Engineer: How does an antibody grip a surface where charged side chains, which favor water, lie among nonpolar ones and exposed backbone? That is the problem at this site on a DUF424 family protein from Thermoplasmata.

The target is: MSGTFYFKEHKHPKETLFAICDSEILGETFRDGDIRITVEESFYGGDLIEEVDLRSVIGSFTIINIVGNRAVDLAIEEGIIDPECVIVIGGVKHAQAVTL

The starting Fv is: VH: DVQLQESGPSLVKPSQTLSLTCSVTGDSVRLRGWSWIRKFPGNRLEYMGYVNLNGITYYNPSLKSRISITRDTSKNQYYLDLNSVTTEDTATYYCANRNALYWGQGTLVTVSA VL: DIVLTQSPATLSVTPGNSVSLSCRASQSVSDYFHWYQQKSHESPRLLIKFATTLESGIPSRFSGSGSGTDFTLSINSVETEDFGMYFCQQFLSNPHTFGGGTKLEIK

Structure prediction before any mutation:
């Protein structure tokens, strides 16, 4: 289970959106008071992939949306996400970036 | 495996521009953020700045407007230009990914009359 | 700038003994923090990422602990190849900064 992620590509004429989450949190909801995030299966529930494969493809987006401590940290490692842009809700990291 | 290789002059005169190239193999310069870091005599490390995958740059304020980091994605290279160098810029210069997880071999640049 | 203060500056140890190296940040960096080893004439080598995660290929005798402002690198049963410089780095805030280093040397 560790080292795997859900990866879903949402392809549009002008956009490639990657939705990524840690494999263990798909479908879960995390809360801090009135703020919550749900790791929706319809948005994040794509292919189950290994870390090495995620690293190879993760930079090929126009929009990226990431939930999970492992996935967000991996994106920081790859230079895609700035740590200052990370939001933590219920102990779970969330981040987004665009390259347009 | 990703490999980073610095190239450029080992000796630069004061007031000139120090120009270095980082050649990247095993990864795409377009798809990541990339940085320059230098190590002074006496083991002090300084993070100089980076260029992100969208081409946006960050420069350490200690270098003010002297620094420029650029890239050429068709050659899979990125570059450091440091203007108006002094002997205090003598250091080993490393290319690395943005968060310094992996580093090039380093190149010693001496600034001397 | 976030200042990282490493201590001690030099640590002398006999192979087989265990050591701990300290790094303190001037303000919280959460876990956006790495440890590196640098041997003479080599580039820095990542040991511990995100304060506590052992990098692939690094021996299990290395471990990292801490979060926020106080960080520790531990080496269990030091081996002769472990002697060299050790640096800490924060990457929460620009500019990223490094500690001044700890030299690990044979006693």

Analyst: Every structure and binding outcome here is predicted, and none is measured. H: and L: mark the antibody's heavy and light chains, target residues have no prefix, and numbering is sequential along each chain.

Engineer: The first mutant has R to K at position H:32, I to N at H:56 and N to K at L:94. In CDR-H1, H:R32 bonds to the R55 backbone and pairs with E78. H:I56 has no steady contact, and L:N94 in CDR-L3 grazes D82. Is weaker binding predicted?

Analyst: No, better binding is predicted, and all three substitutions carry forward. H:K32 keeps the arginine's contacts, H:N56 stays unengaged, and L:K94 forms salt bridges with D82 and E84. That new charge pairing is a plausible contributor, though no substitution is isolated.

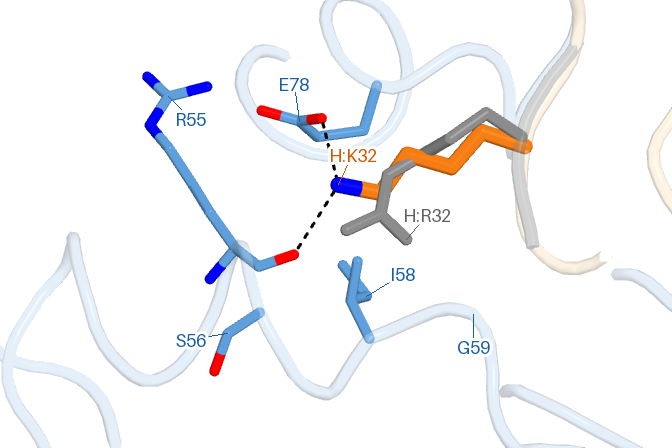
R to K at H:32 near R55 and E78, with the old side chain gray, the new one orange and target residues blue. Only one of the repeated predictions is pictured each time, with dashes for its possible hydrogen bonds; only those that persist from model to model count as bonds in the text.

Engineer: H:L53 in CDR-H2 rests against F61 and T99. True or false: L to Y at position H:53 strengthens binding.

Analyst: False; predicted binding gets weaker. Tyrosine meets I80 and T99 but leaves F61, suggesting that its long, flat side chain fits less well than branched leucine.

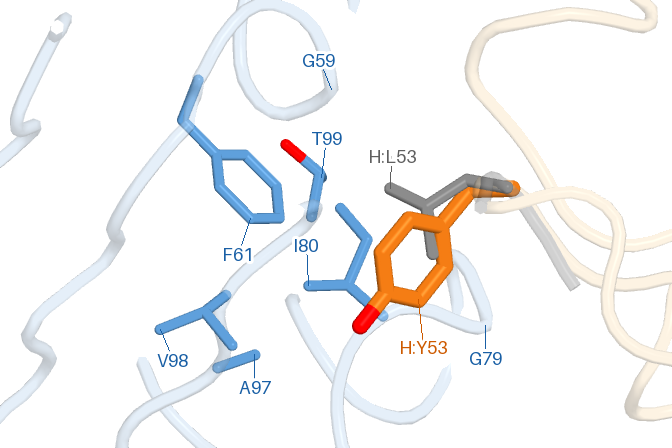
L to Y at H:53, with F61, I80 and T99.

Engineer: Take K to Q at position H:32, N to W at H:99 and D to E at L:31. H:K32 holds R55 and E78, H:N99 in CDR-H3 bonds to the I76 backbone, and L:D31 in CDR-L1 pairs with K93. Would this make the binder better?

Analyst: Probably not; it looks far worse. The antibody cannot be placed reliably, so its contacts are unknown. Lost charge or tryptophan's bulk could be responsible.

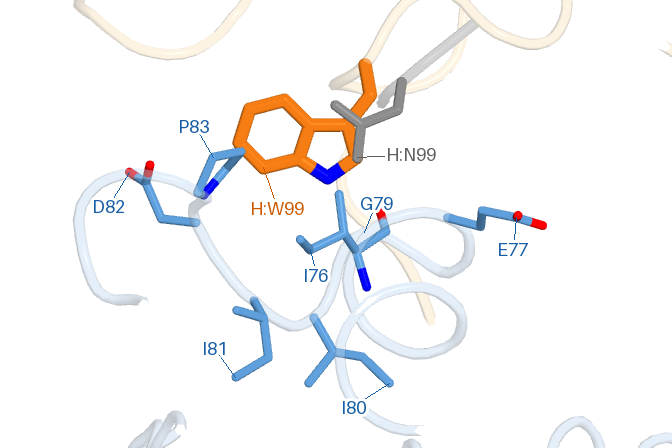
N to W at H:99, with I76, E77 and P83.

Engineer: Consider W to F at position H:34, N to L at H:99 and L to I at H:101. H:W34 has no steady contact, H:N99 holds I76, and H:L101 leans on E77. Where does this mutant stand?

Analyst: Behind the best design so far, by prediction. H:L99 touches I76 and E77 without the hydrogen bond, H:I101 keeps E77, and H:F34 stays off the target. These contacts don't single out a cause.

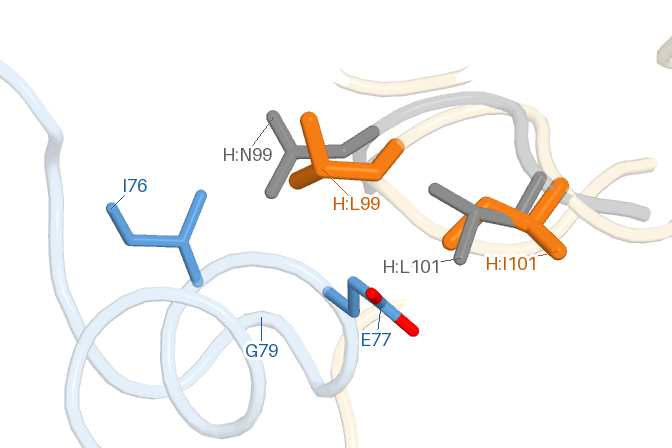
N to L at H:99 and L to I at H:101, with I76 and E77.

Engineer: For N to V at position H:99 alone, again replacing the asparagine bonded to I76, which way does binding move?

Analyst: Upward: predicted binding improves, and valine is kept. It sits against E77 and gives up the hydrogen bond. Its compact, branched shape may fit the helix surface while sparing the cost of stripping water from an amide.

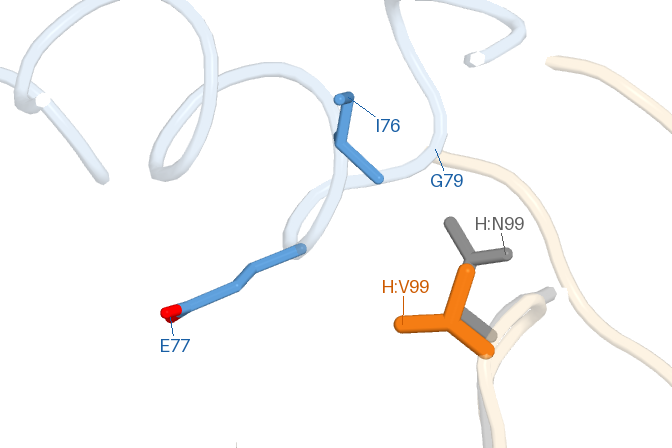
N to V at H:99, with I76, E77 and G79.

Engineer: Now N to D at position H:52, Y to N at L:32 and F to L at L:91. H:N52 skims G79, while both light-chain rings cover I76 and P83. Is binding better, or not?

Analyst: Not; it is predicted to be far worse. H:D52 has no steady partner, and L:N32 and L:L91 hardly reach the patch. Uncovering that nonpolar surface probably outweighs new bonds from H:N54 to the V98 and L100 backbones.

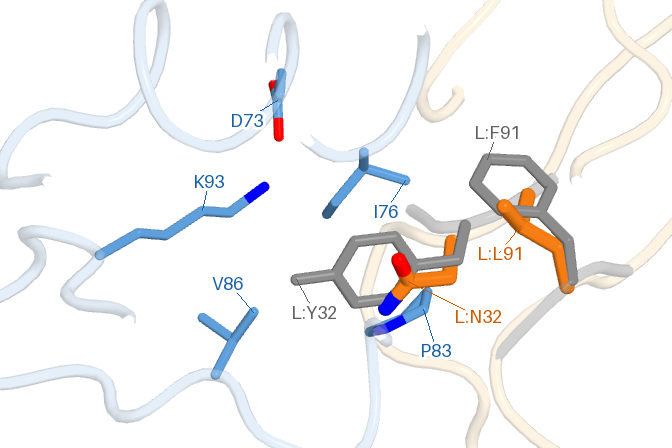
Y to N at L:32 and F to L at L:91, with I76 and P83.

Engineer: Try L to K at position H:53, F to Y at L:50 and L to K at L:92. H:L53 touches G59, F61 and T99; L:F50 in CDR-L2 covers D73, I76 and E77; L:L92 meets P83 and E84. Would weaker binding be expected?

Analyst: Yes, much weaker binding is expected. H:K53 hydrogen-bonds to T99 and the F61 backbone, and L:Y50 to the D73 backbone. But L:Y50 leaves I76, and L:K92 only brushes its partners. The polar bonds apparently cannot repay the lost nonpolar contact.

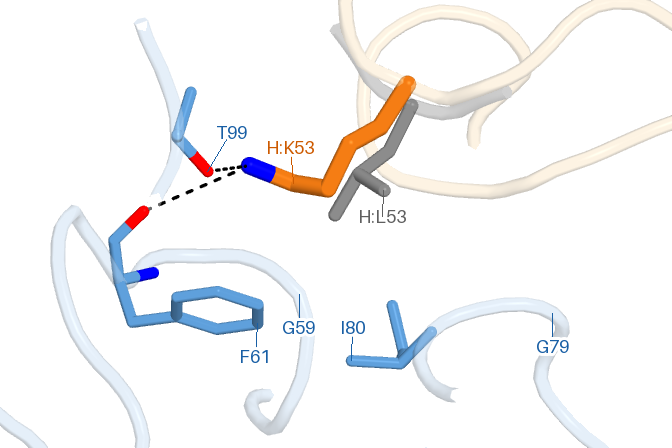
L to K at H:53, with G59, F61 and T99.

Engineer: True or false: K to G at position H:32, replacing the lysine that engages R55 and E78, strengthens binding.

Analyst: False; computed binding gets far weaker. Glycine scarcely reaches E78, the salt bridge and hydrogen bond vanish, and H:N54 leaves T99. This lone substitution suggests that the long, positive side chain is an anchor.

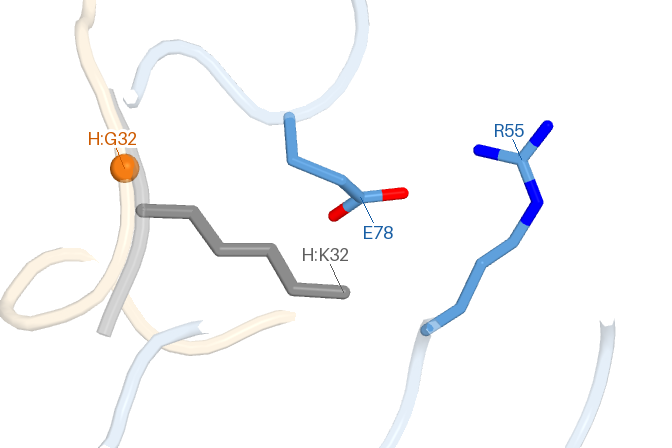
K to G at H:32, with R55 and E78.

Engineer: H:N52 skims G79, H:R98 bonds to the G79 backbone and pairs with D82, and H:A100 has no steady contact. Would N to D at position H:52, R to L at H:98 and A to P at H:100 improve the binder?

Analyst: Probably not; it looks about unchanged, so they are not kept. H:L98 still lies against G79 without the polar bonds, and H:D52 and H:P100 are unengaged. H:N54 gains a bond to the V98 backbone, while L:L92 leaves E84. The arginine's bonds seem dispensable or compensated.

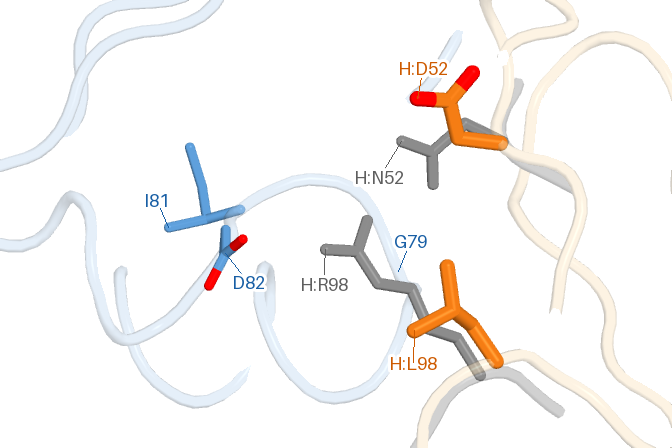
R to L at H:98 and N to D at H:52, with G79 and D82.

Engineer: Next come L to I at position H:101, Y to R at L:32 and K to N at L:49. H:L101 touches E77, L:Y32 covers I76 and P83, and framework residue L:K49 pairs with E77 near R55. Where does this mutant stand?

Analyst: Far behind the best design so far in predicted binding, with no dependable placement on the target. Putting charge over a nonpolar patch while removing E77's partner may explain it.

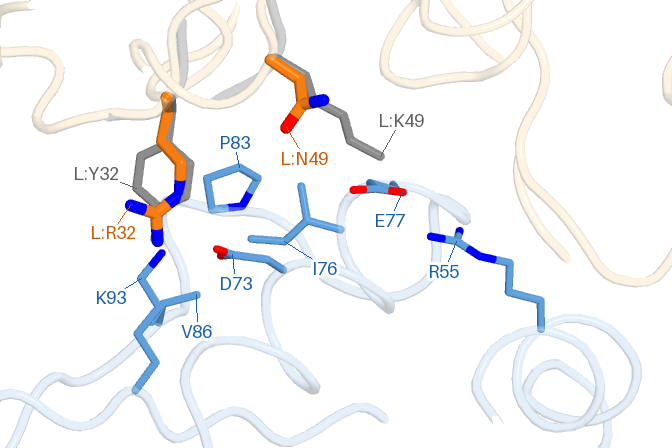
Y to R at L:32 and K to N at L:49, laid onto the earlier design's pose, with I76, E77 and P83.

Engineer: L:D31 pairs with K93 but sits near the likewise negative D73. In which direction does D to W at position L:31 move binding?

Analyst: Downward, in the prediction. Tryptophan lies against K93 but cannot form a salt bridge, which seems worth more than relief from repulsion by D73.

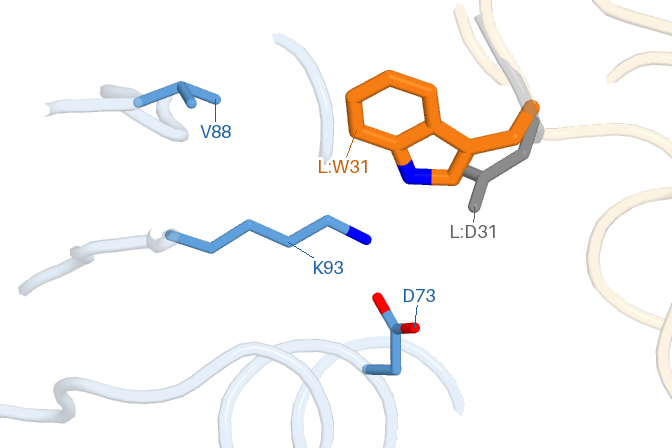
D to W at L:31, with D73 and K93.

Engineer: H:D27 sits near negative E78, H:L31 touches G59, and H:L53 spans G59, F61 and T99. Is binding better after D to Y at position H:27, L to A at H:31 and L to M at H:53?

Analyst: No, it is modelled as worse. H:Y27 bonds to the R55 backbone, but H:K32 loses that bond. H:A31 only grazes E78, H:M53 shifts to I80, and H:N54 leaves T99. A looser fit around G59 and F61 may contribute.

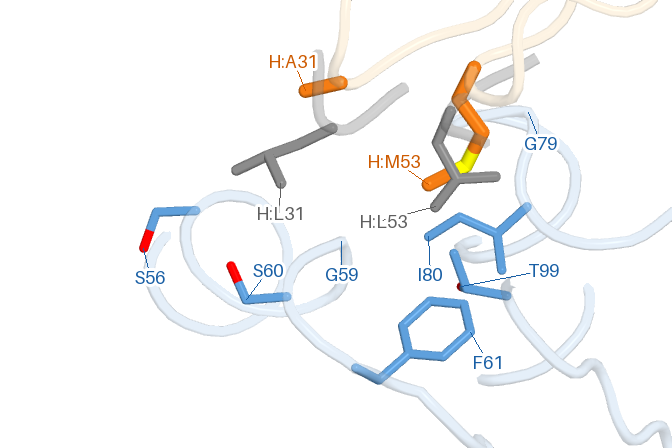
L to M at H:53 and L to A at H:31, with G59, F61 and I80.

Engineer: Take V to D at position H:99, L to F at H:101 and Y to F at L:32. Both heavy-chain residues touch E77, and the tyrosine covers I76 and P83. Is this mutant expected to bind less well than the best design so far?

Analyst: Yes, weaker binding is predicted. H:F101 adds I76, L:F32 adds V86 and K93, and H:R98 bonds to the I81 backbone. However, H:D99 makes little contact, CDR-H1 loses its hold on R55 and G59, and L:E55 nears E77. Extra negative charge beside an acidic helix is a plausible cost.

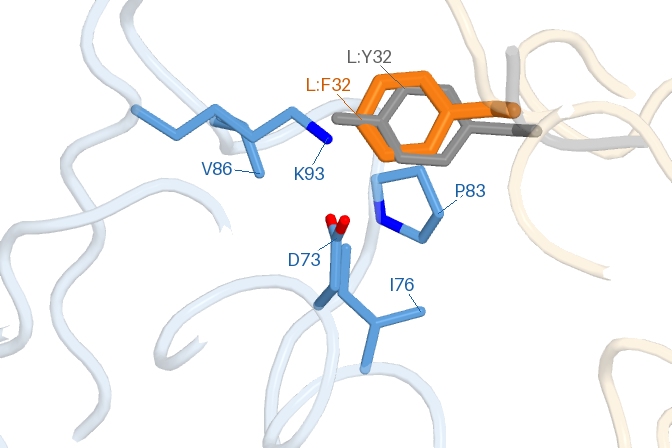
Y to F at L:32, with I76, P83, V86 and K93.

Engineer: L:S93 in CDR-L3 just brushes E84. True or false: S to R at position L:93 strengthens binding.

Analyst: False; predicted binding is essentially unchanged, and serine stays. Arginine forms a salt bridge with E84, but L:K94 already pairs there, so another positive partner may add little.

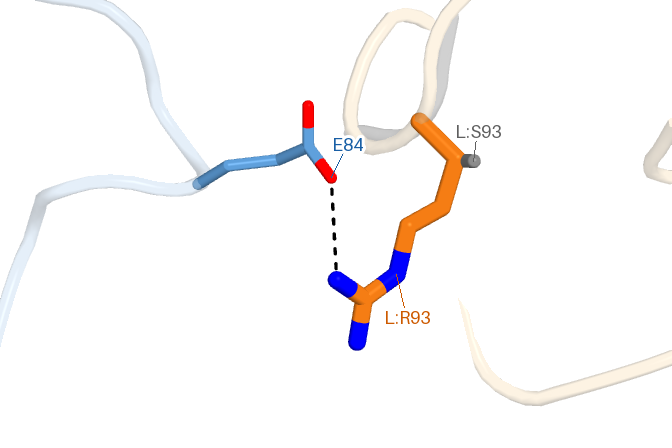
S to R at L:93, with E84.

Engineer: H:N97 in CDR-H3 hydrogen-bonds to the E77 backbone. Would N to Y at position H:97 make the binder better?

Analyst: Probably not; it looks worse. Tyrosine loses the bond and merely skims E77 and E78. The short amide likely has the reach and angle that this backbone needs.

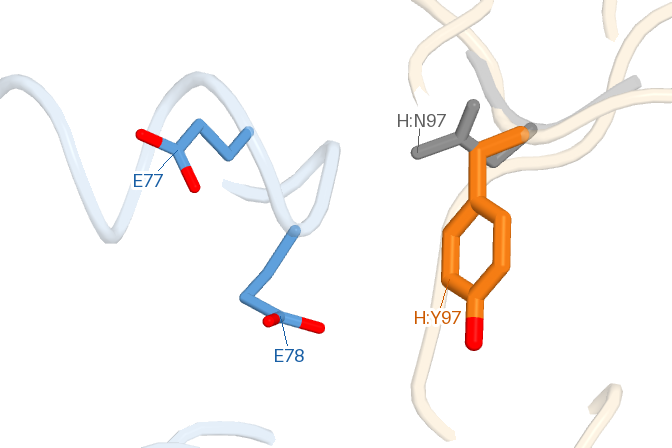
N to Y at H:97, with E77 and E78.

Engineer: Consider L to F at position H:31, K to F at H:32 and G to Y at H:33. The leucine touches G59, the lysine holds R55 and E78, and the glycine grazes E78 and G79. Where does this mutant stand?

Analyst: It is predicted to fall far behind. The rings find contacts among G59, E78, G79 and I80, but the lysine's polar bonds disappear, as do those from H:N97 and H:R98 to the target backbone. The added bulk may displace neighboring CDR-H3.

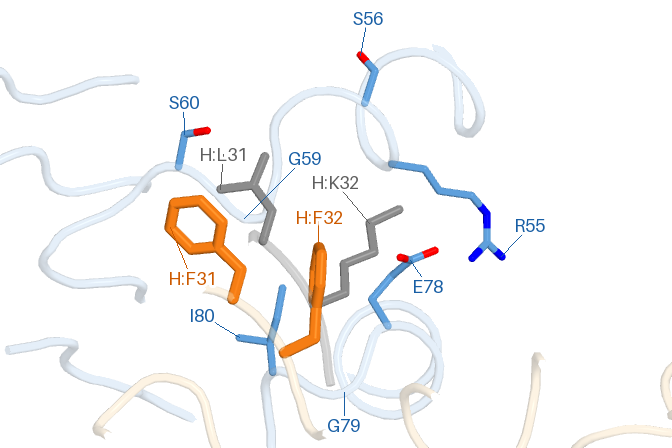
K to F at H:32 and L to F at H:31, with G59, E78 and I80.

Engineer: For G to D at position H:33 alone, where glycine lightly meets E78 and G79, which way does binding go?

Analyst: Sharply downward, by prediction. H:D33 settles against G79 with a backbone-to-backbone hydrogen bond, and H:N54 and H:R98 gain contacts with V98 and D82. Yet H:K32 loses its R55 bond and H:R98 leaves G79. A side chain here probably crowds its neighbors, and this one also brings negative charge near E78.

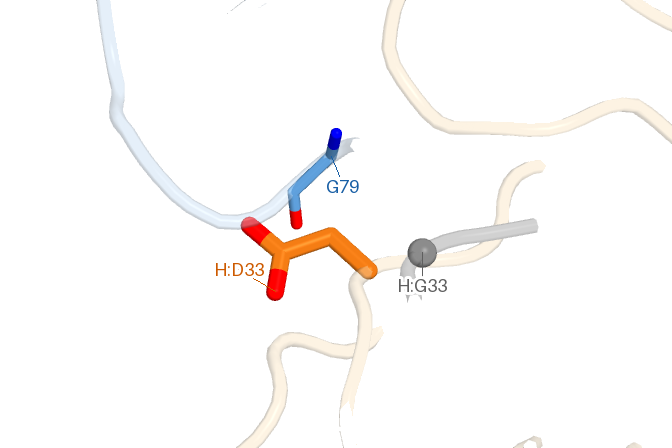
G to D at H:33, with G79.

Engineer: L:Y32 covers I76 and P83, L:L92 meets P83 and E84, and L:S93 brushes E84. Is binding better after Y to F at position L:32, L to A at L:92 and S to V at L:93?

Analyst: No, it is computed to be worse. L:F32 adds V86 and the L:K94 backbone bonds to E84, but L:A92 and L:V93 make only faint contact, and H:N54 leaves T99. Losing leucine's cover over P83 may be the cost.

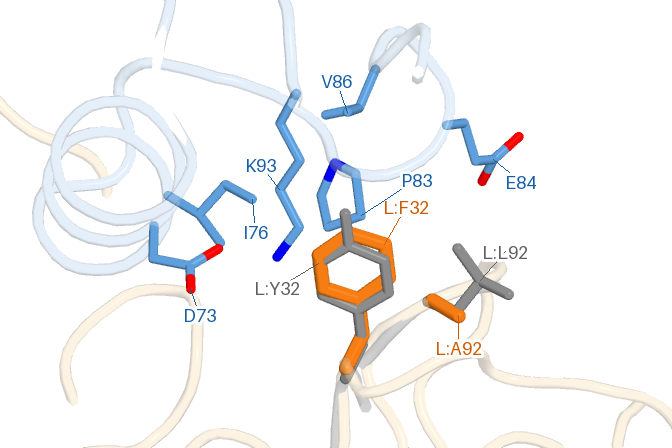
Y to F at L:32 and L to A at L:92, with I76, P83, E84 and V86.

Engineer: Which design is best overall?

Analyst: The one with R to K at position H:32, I to N at H:56, N to V at H:99 and N to K at L:94. It is predicted to bind far better than the start, with a confidently modelled interface.

Its sequence is: VH: DVQLQESGPSLVKPSQTLSLTCSVTGDSVRLKGWSWIRKFPGNRLEYMGYVNLNGNTYYNPSLKSRISITRDTSKNQYYLDLNSVTTEDTATYYCANRVALYWGQGTLVTVSA VL: DIVLTQSPATLSVTPGNSVSLSCRASQSVSDYFHWYQQKSHESPRLLIKFATTLESGIPSRFSGSGSGTDFTLSINSVETEDFGMYFCQQFLSKPHTFGGGTKLEIK

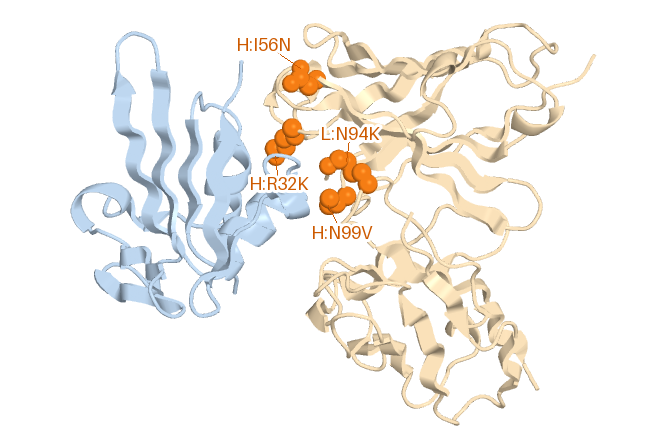
The whole final complex, with the target pale blue, the binder pale orange and side chains that differ from the start as orange spheres.

Engineer: What does this target want from a binder?

Analyst: The predictions favor nonpolar cover over I76 and P83, from the rings of L:Y32, L:F50 and L:F91 together with L:L92, though that evidence comes from combined substitutions. Around it they favor opposite charges: H:K32 at E78, L:D31 at K93 and, less directly supported, L:K49 at E77 and L:K94 at D82 and E84. They also favor leucine at H:53 against F61, compact valine at H:99, asparagine at H:97 for the E77 backbone, and glycine at H:33.

They disfavor removing the positive charge at H:32, crowding CDR-H1, and shrinking or charging the nonpolar cover. A further salt bridge to E84 brings no predicted gain, and new hydrogen bonds do not appear to help when they disturb the existing fit.